The target is an EfeO-type cupredoxin-like domain-containing protein from Acetobacteraceae.

Target sequence: MNVGIRLAAAALCAGLPSAGHAADRWAHAETLTVVMVDNRFEPDHLTFHAGKAYALLLENRGKEMHEFTAPAFLKAATVRDRARLANAGTDIVVQPGDRARILLIAPAKGQYELTCADHDWDGMVGTITVD

Starting nanobody, numbered sequentially along the chain: QVQLVETGGGLVQPGGSLRLSCTASGFTIELYRMTWYRQAPGKQRELVAVIHGIGGRTNYTDSVRGRFTISRDNTKNMVYLQMNSLKPEDTAVYYCNVPISDSWGQGTQVTVSS

The predicted pose of the binder on its target:
Amino acid sequence: MNVGIRLAAAALCAGLPSAGHAADRWAHAETLTVVMVDNRFEPDHLTFHAGKAYALLLENRGKEMHEFTAPAFLKAATVRDRARLANAGTDIVVQPGDRARILLIAPAKGQYELTCADHDWDGMVGTITVD
Amino acid sequence: QVQLVETGGGLVQPGGSLRLSCTASGFTIELYRMTWYRQAPGKQRELVAVIHGIGGRTNYTDSVRGRFTISRDNTKNMVYLQMNSLKPEDTAVYYCNVPISDSWGQGTQVTVSS
């Protein structure tokens, strides 16, 4: 199927989306990588642009299980496969040495809390800005 | 504006129980980490308990684990600290806190004495 000019008529007509290409928003997802070590996020401040698609890549390079716990962010984001989320959709769990890749559309502008729920007591916290 | 009001403190004998309440206004608590801190006379403020947003996972400082329970009621926009088997060492002003906005209540005094 040719999707090159993605129904250029849709850009000219501004009508309802054609049935064939609603999923294209995932094709241009920008990778945003967060490395988790014992006990911090690198970086510990993340910036997303509202409405943009991302491939959130989480790499656990530590010796303990770590989590990307962000209830407000993950609930407000559009996540392509919410079955990949844990703990009632609040969390992404990554075992030592593993990685996880989550496709999402960033939510509305604002500030969102990031923690590792098991290690926030040890200072494993961060922030998410959506602008 | 975020506001937090603690209630339920008081004087109790060792081995007794108290339930502290924290009423939140200006935001809905469901998505946010909520905490209890305490400050004893002459000591630094210490984290006592945490409850995370949605799923509601909890954690506690070691000296209260098994005796204190943090919980929330999202429909009332309230957080609780059930304190059982109280000891004189639990005597402190207890504060409710919302970490994301660094919001604090005025605190409620708990005194445990024989």
């Amino acid at each position: 199927m040719n999707v090159g000019i993605r129904l250029a008529a849709a850009a000219l007509c501004a009508g309802l989306p054609s049935a064939g290409h609603a999923a294209d928003r995932w094709a241009h997802a920008e990778t945003l990588t967060v490395v988790m070590v014992d006990n911090r996020f690198e970086p510990d401040h993340l910036t997303f642009h509202a409405g943009k698609a991302y491939a959130l890549l989480l790499e656990n390079r530590g010796k303990e299980m770590h989590e990307f716990t962000a209830p407000a962010f993950l609930k407000a984001a559009t996540v392509r496969d919410r079955a990949r989320l844990a703990n009632a959709g609040t969390d992404i769990v990554v075992q030592p040495g593993d990685r996880a890749r989550i496709l999402l559309i960033a939510p509305a502008k604002g500030q969102y809390e990031l923690t590792c729920a098991d290690h926030d007591w040890d200072g494993m916290v961060g922030t998410i800005t959506v602008d | 504006q975020v506001q937090l009001v603690e209630t339920g403190g008081g004087l109790v004998q060792p081995g007794g129980s108290l339930r502290l309440s924290c009423t939140a206004s200006g935001f809905t608590i469901e998505l946010y980490r909520m905490t209890w801190y305490r400050q004893a006379p002459g000591k630094q403020r210490e984290l006592v308990a945490v409850i995370h947003g949605i799923g509601g996972r909890t954690n506690y400082t070691d000296s209260v684990r098994g005796r204190f329970t943090i919980s929330r009621d999202n429909t009332k926009n309230m957080v609780y600290l059930q304190m059982n088997s109280l000891k004189p060492e639990d005597t402190a002003v207890y504060y409710c806190n919302v970490p994301i906005s660094d919001s604090w209540g005025q605190g409620t005094q708990v005194t445990v004495s024989s």

Every structure and binding outcome here is a prediction from a modeled interface, not a measurement.

The first variant carries G53->A in the binder's CDR2 loop and S101->G in CDR3. G53 only grazes target P71 and T90, and S101 has no lasting contact. The model suggests that these edits leave affinity far lower than before. No reliable bound arrangement emerges, and the sparse original contacts do not explain why. The starting design remains the parent sequence.

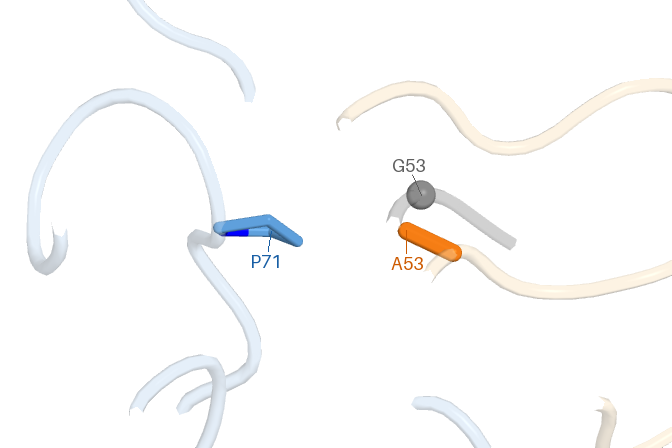
G53->A beside target P71, with the old side chain gray, the new one orange and target residues blue. In every panel, a dashed line is a polar contact in that particular model; the text goes by what most predictions agree on, which may be fewer bonds.

The next variant pairs P99->L with S101->G, both in CDR3. P99 just brushes target E113, while S101 has no steady partner. This variant is predicted to be a stronger binder than the parent sequence. L99 lies against E113 and V125 on the target's strands, probably covering surface that proline cannot reach.

Other binder contacts shift too: Y32 now meets target E113, R33 trades its packing and salt bridge with E113 for a backbone hydrogen bond, R57 hydrogen-bonds to the backbone of target A117, and H52 loses its hydrogen bond to target D120. Both edits enter the parent sequence, their separate contributions unknown.

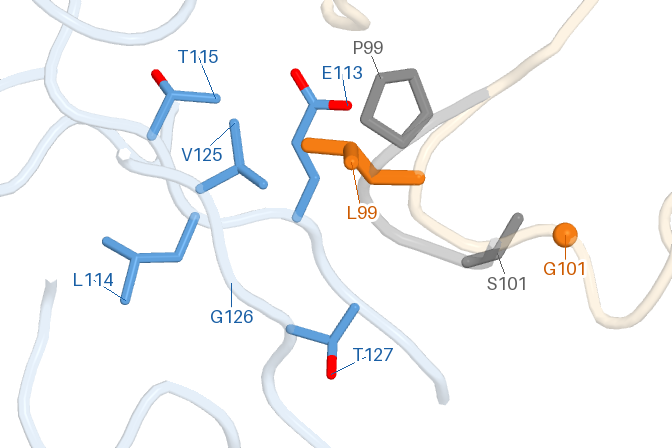
P99->L and S101->G near target E113 and V125, with the old binder laid onto the new pose.

In CDR2, I54->T is combined with R57->G. I54 rests on target P71 and T90, and R57 bonds to the backbone of target A117. The binder bearing these edits is modeled to engage the target more tightly than the parent sequence does. T54 keeps only the P71 contact, and G57 has no steady partner. Lost contacts do not explain a gain, though smaller residues may let the loop settle more comfortably. Both edits are carried forward.

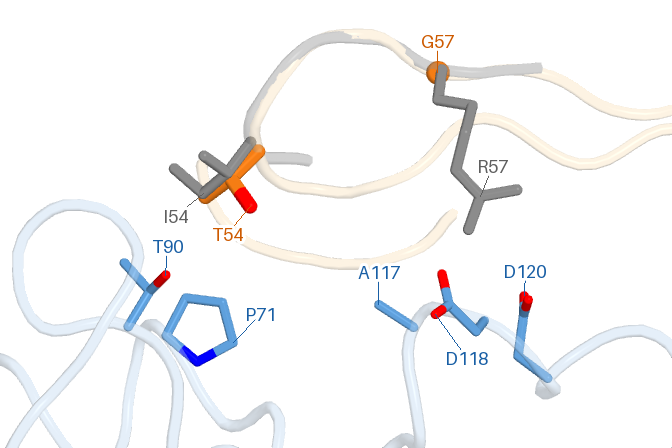
I54->T and R57->G near target P71, T90 and A117.

The following variant makes G53->A and G57->R, replacing two CDR2 glycines that have no regular contact with the target. Swapped into the parent sequence, these edits leave predicted binding about the same. Yet A53 meets target P71, binder T54 reaches target T90, and R57 touches target A117, hydrogen-bonds to its backbone and forms a salt bridge with target D118. The cost of ordering and desolvating an arginine may offset these additions. Neither edit is kept.

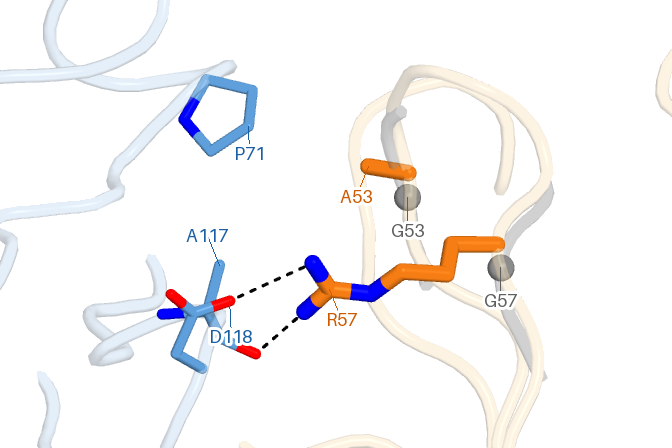
G57->R and G53->A near target P71, A117 and D118.

Next come L31->K in CDR1 and V50->I in CDR2. L31 sits against the target's helical P71, A72 and K75, and V50 against target W121. When these edits are introduced, the complex is predicted to be far weaker. The model cannot place the binder with confidence. Lysine may be repelled by target K75, or isoleucine may crowd W121. The parent sequence stands.

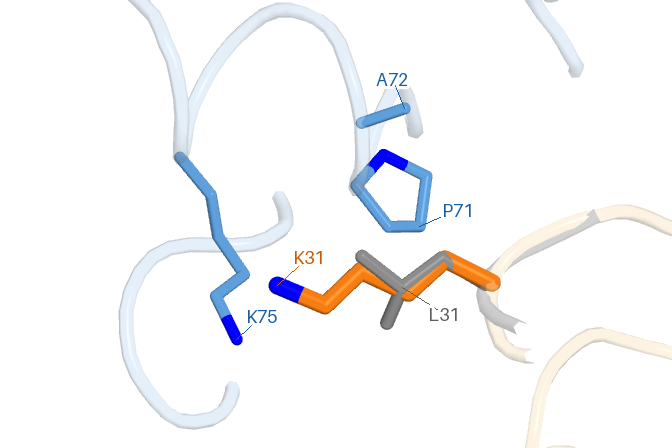
L31->K near target P71, A72 and K75, laid onto the parent's pose.

In CDR3, V98->F accompanies I100->Y. V98 scarcely reaches target E113, whereas I100 lies along the target strand at Q111, Y112 and E113. The model suggests that the pair leaves affinity much lower than before, with no dependable pose. Two aromatic rings may be more than the space beside this strand can hold, and both edits are dropped.

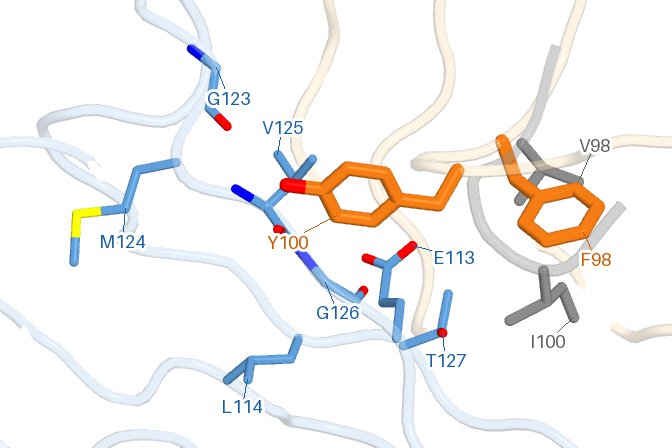
I100->Y and V98->F near target E113 and V125, laid onto the parent's pose.

Another variant joins R33->Y in CDR1 to N59->S in CDR2. R33 makes a backbone hydrogen bond to target E113 and lies against target D120 in a salt bridge, while N59 touches target W121. This variant is predicted to be a far weaker binder than the parent sequence, and its placement is uncertain. Tyrosine cannot supply the charge that pairs with D120, a plausible cause, although serine may also offer W121 less surface. Neither edit is retained.

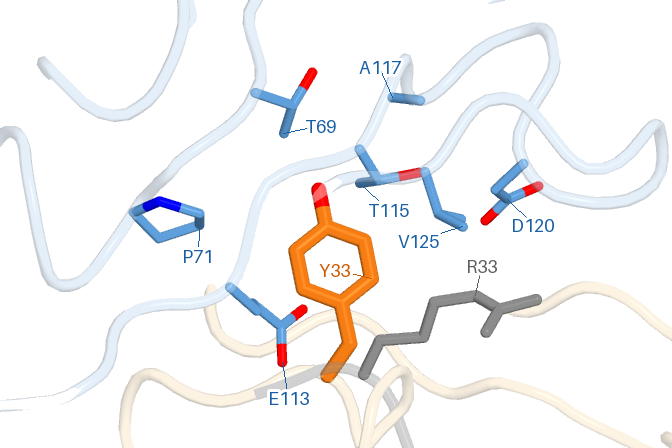
R33->Y near target E113, T115 and D120.

The edits L99->G and I100->G act on neighbors in CDR3. L99 covers target E113 and V125, and I100 covers target Q111 through E113. The binder bearing them is expected to engage the target far less tightly than the parent sequence does. No convincing complex is found. Glycines probably both strip away nonpolar packing and loosen the loop, and the parent sequence is unchanged.

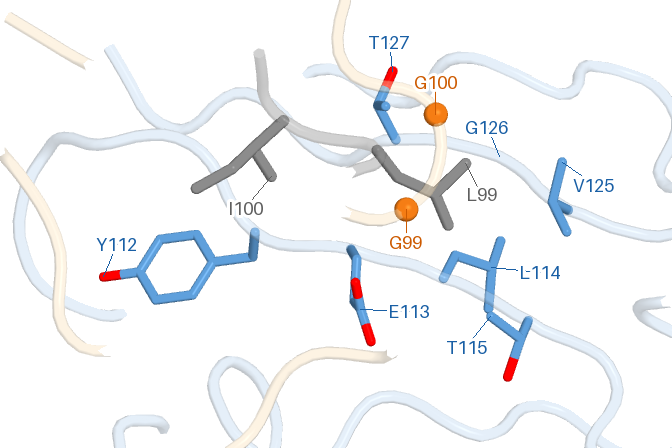
L99->G and I100->G near target Y112, E113 and V125, laid onto the parent's pose.

L31->N and L99->R replace the leucines facing the target's P71 helix and its E113 and V125 strands, respectively. Swapped into the parent sequence, they severely impair predicted binding. The model settles on no clear pose. Polar side chains are costly to bury, which may outweigh any attraction between arginine and E113. Both leucines stay.

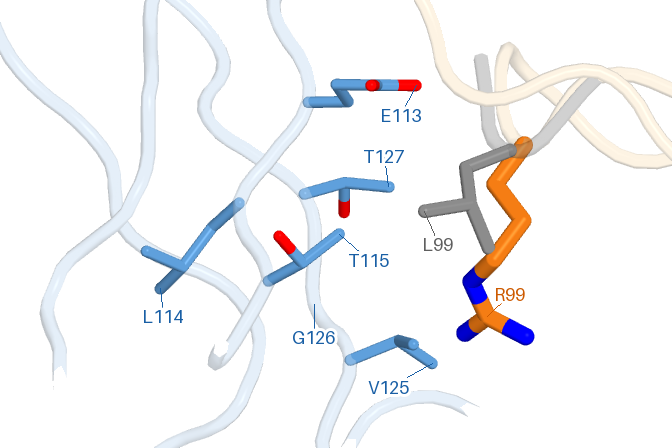
L99->R near target E113 and V125, laid onto the parent's pose.

Y32->I in CDR1 comes with N59->L in CDR2. Y32 contacts target A72 and E113 and hydrogen-bonds to the backbone of target Q111, while N59 rests on target W121. When the edits are introduced, the modeled complex is much weaker. L59 still meets W121, but I32 only skims E113. Losing tyrosine's reach and hydroxyl is a likely cause, though a cost from L59 cannot be excluded. The variant is set aside.

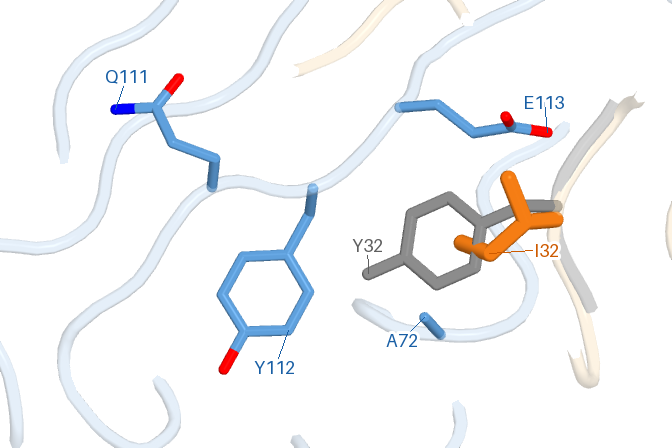
Y32->I near target A72, Q111 and E113.

The next pair is T54->M and L99->Q. T54 touches target P71, and L99 touches target E113 and V125. The model suggests that these edits leave affinity far lower than before, and it gives no trustworthy contacts. Glutamine's amide may suit V125 poorly, and methionine may be too long for the space beside P71. Neither is adopted.

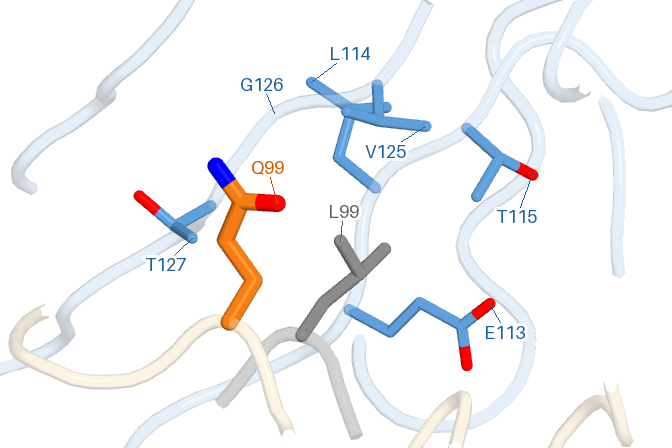
L99->Q near target E113, T115 and V125.

Y32->W is tried with V50->M. Y32 spans target A72, E113 and the Q111 backbone, and V50 leans on target W121. This variant is computed to be a much weaker binder than the parent sequence. It has no well-defined pose. Tryptophan lacks tyrosine's hydroxyl, and either larger side chain could disturb a close fit. The parent sequence is retained.

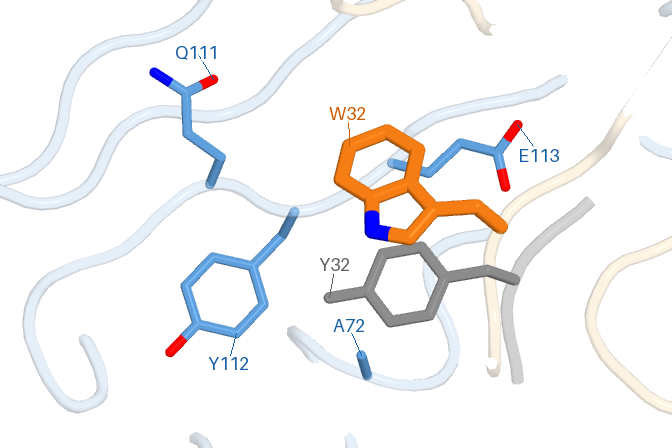
Y32->W near target A72, Q111 and E113.

A further variant combines L31->F with N59->S. L31 contacts target P71, A72 and K75, and N59 contacts target W121. The binder bearing these edits is predicted to engage the target far less tightly than the parent sequence does. F31 and S59 touch the same residues as their predecessors, so the contacts do not account for the loss. Both edits are discarded.

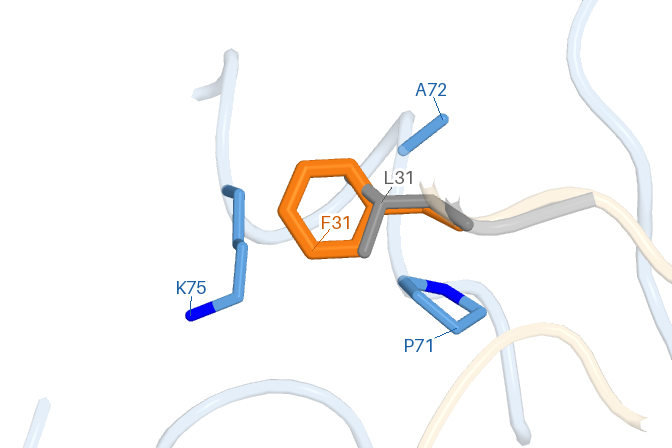
L31->F beside target P71, A72 and K75.

Within CDR3, L99->F is paired with G101->Q. L99 lies on target E113 and V125, and G101 has no persistent contact. Swapped into the parent sequence, the pair greatly impairs modeled binding. No reliable placement results. A rigid ring may not fit where leucine does, or the loop may depend on glycine's flexibility. The parent sequence keeps L99 and G101.

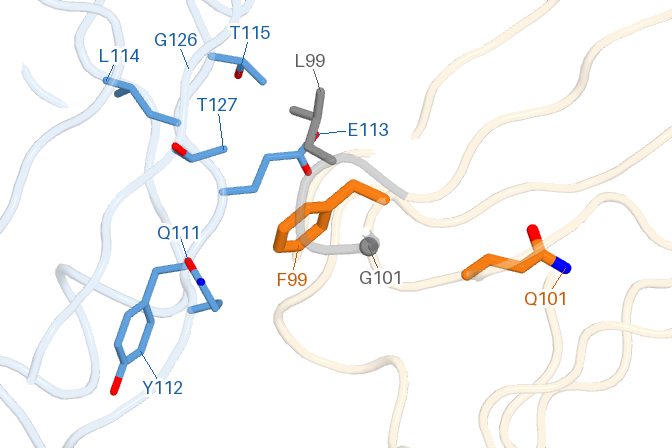
L99->F and G101->Q near target Q111, E113 and T127.

In CDR2, H52->S accompanies T54->I, which restores the starting isoleucine. H52 lightly brushes target A117 and D120, and T54 rests on target P71. When these edits are introduced, the predicted complex is far weaker. I54 touches both P71 and target T90, while S52 has no steady contact. Histidine may support the interface more than its slight contacts imply, or isoleucine may suit this loop less well than threonine. Neither edit goes forward.

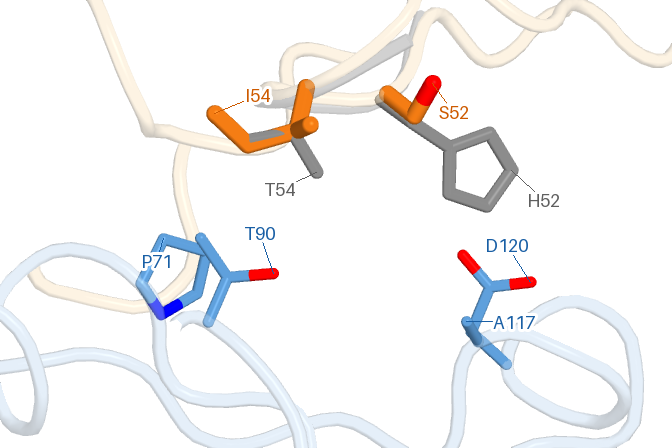
T54->I and H52->S near target P71, T90, A117 and D120.

L31->W and L99->I alter the leucine on target P71, A72 and K75 and the one on target E113 and V125. The model suggests that they leave affinity much lower than before. Those contacts nevertheless persist, with W31 adding target T90 and I99 adding target G126 and T127. Binder H52 and T54 also gain packing against target A117 and T90, respectively. The wider footprint does not explain the result, though the new shapes may introduce strain. The parent sequence stays as it is.

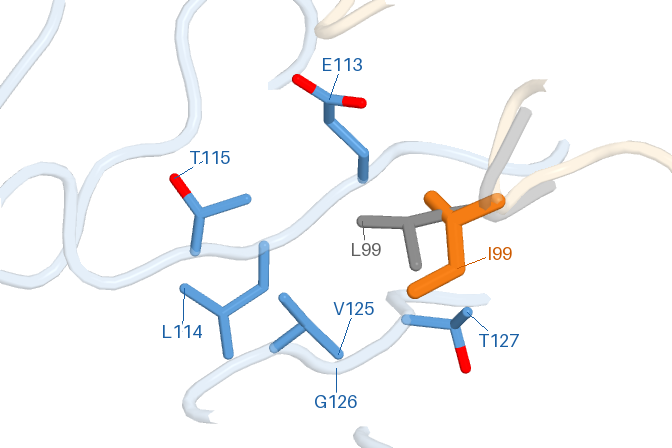
L99->I near target E113, V125, G126 and T127.

L99->I is then combined with R33->S. L99 touches target E113 and V125, and R33 holds target D120 by a salt bridge and E113 by a backbone hydrogen bond. This variant is predicted to be a far weaker binder than the parent sequence. S33 keeps the backbone bond and adds a hydrogen bond to E113, but loses D120. I99 now lies on target T115, D120 and V125, binder H52 hydrogen-bonds to D120, and binder I100 leaves target Q111 and Y112 for T127. The new bonds apparently cannot make up for the lost charge pair and rearranged CDR3 contacts. Both edits are dropped.

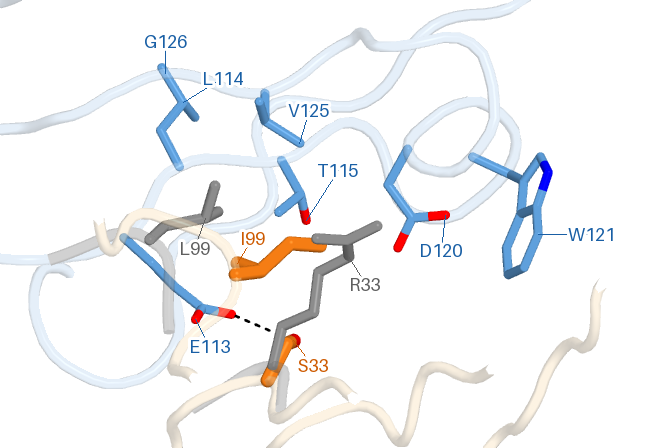
L99->I and R33->S near target E113, T115, D120 and V125.

R33->G is paired with H52->N. R33 engages target E113 and D120, and H52 grazes target A117 and D120. The binder bearing these edits is expected to engage the target much less tightly than the parent sequence does. Its pose is unresolved. As in the other R33 variants, removing the positive charge beside D120 is a plausible cause, though the accompanying edit may contribute. Neither is kept.

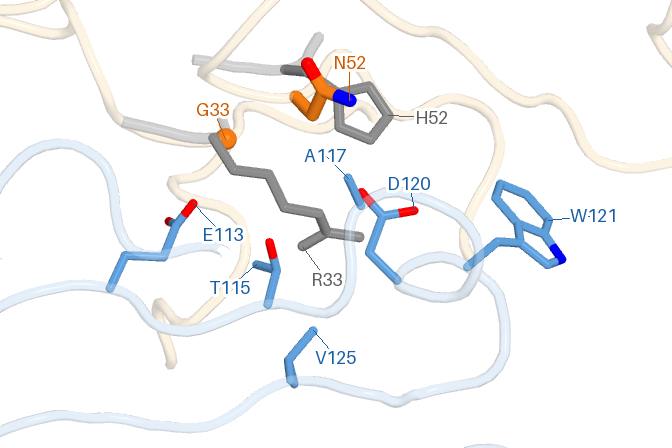
R33->G and H52->N near target E113, A117 and D120.

The best design overall carries I54->T, R57->G, P99->L and S101->G. It is predicted to bind far better than the starting nanobody, and its interface is modeled with confidence.

Final sequence: QVQLVETGGGLVQPGGSLRLSCTASGFTIELYRMTWYRQAPGKQRELVAVIHGTGGGTNYTDSVRGRFTISRDNTKNMVYLQMNSLKPEDTAVYYCNVLIGDSWGQGTQVTVSS

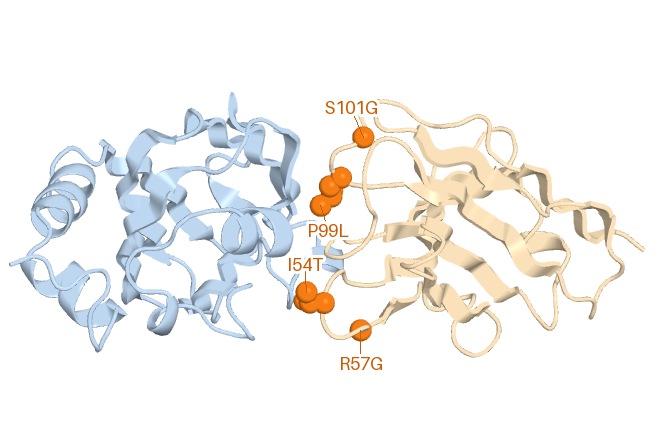
The final complex, with the target pale blue, the binder pale orange and side chains that differ from the start as orange spheres.

Against this target, the predictions favor medium-sized aliphatic side chains on the strands: binder L99 on target E113 and V125, and binder I100 along target Q111 through E113. In CDR1 they favor leucine at 31 against target P71, A72 and K75, tyrosine at 32 to reach the backbone of target Q111, and arginine at 33 to pair with target D120. Target W121 is cradled by binder V50 and N59, together with framework L47 and T61, which are never varied. Small residues are favored at binder 54, 57 and 101, with threonine at 54 touching target P71 and glycine at the other two.

The predictions disfavor removing the charge at binder 33, replacing Y32 or H52, enlarging V50, and putting polar or bulky aromatic residues at 31 or 99. Even isoleucine at 99 appears only in variants predicted to be much weaker. Because every variant carries two edits, these preferences for single positions remain inferences. Overall, the models favor side chains matched in size and charge to their patch of the target over those that simply touch more of it.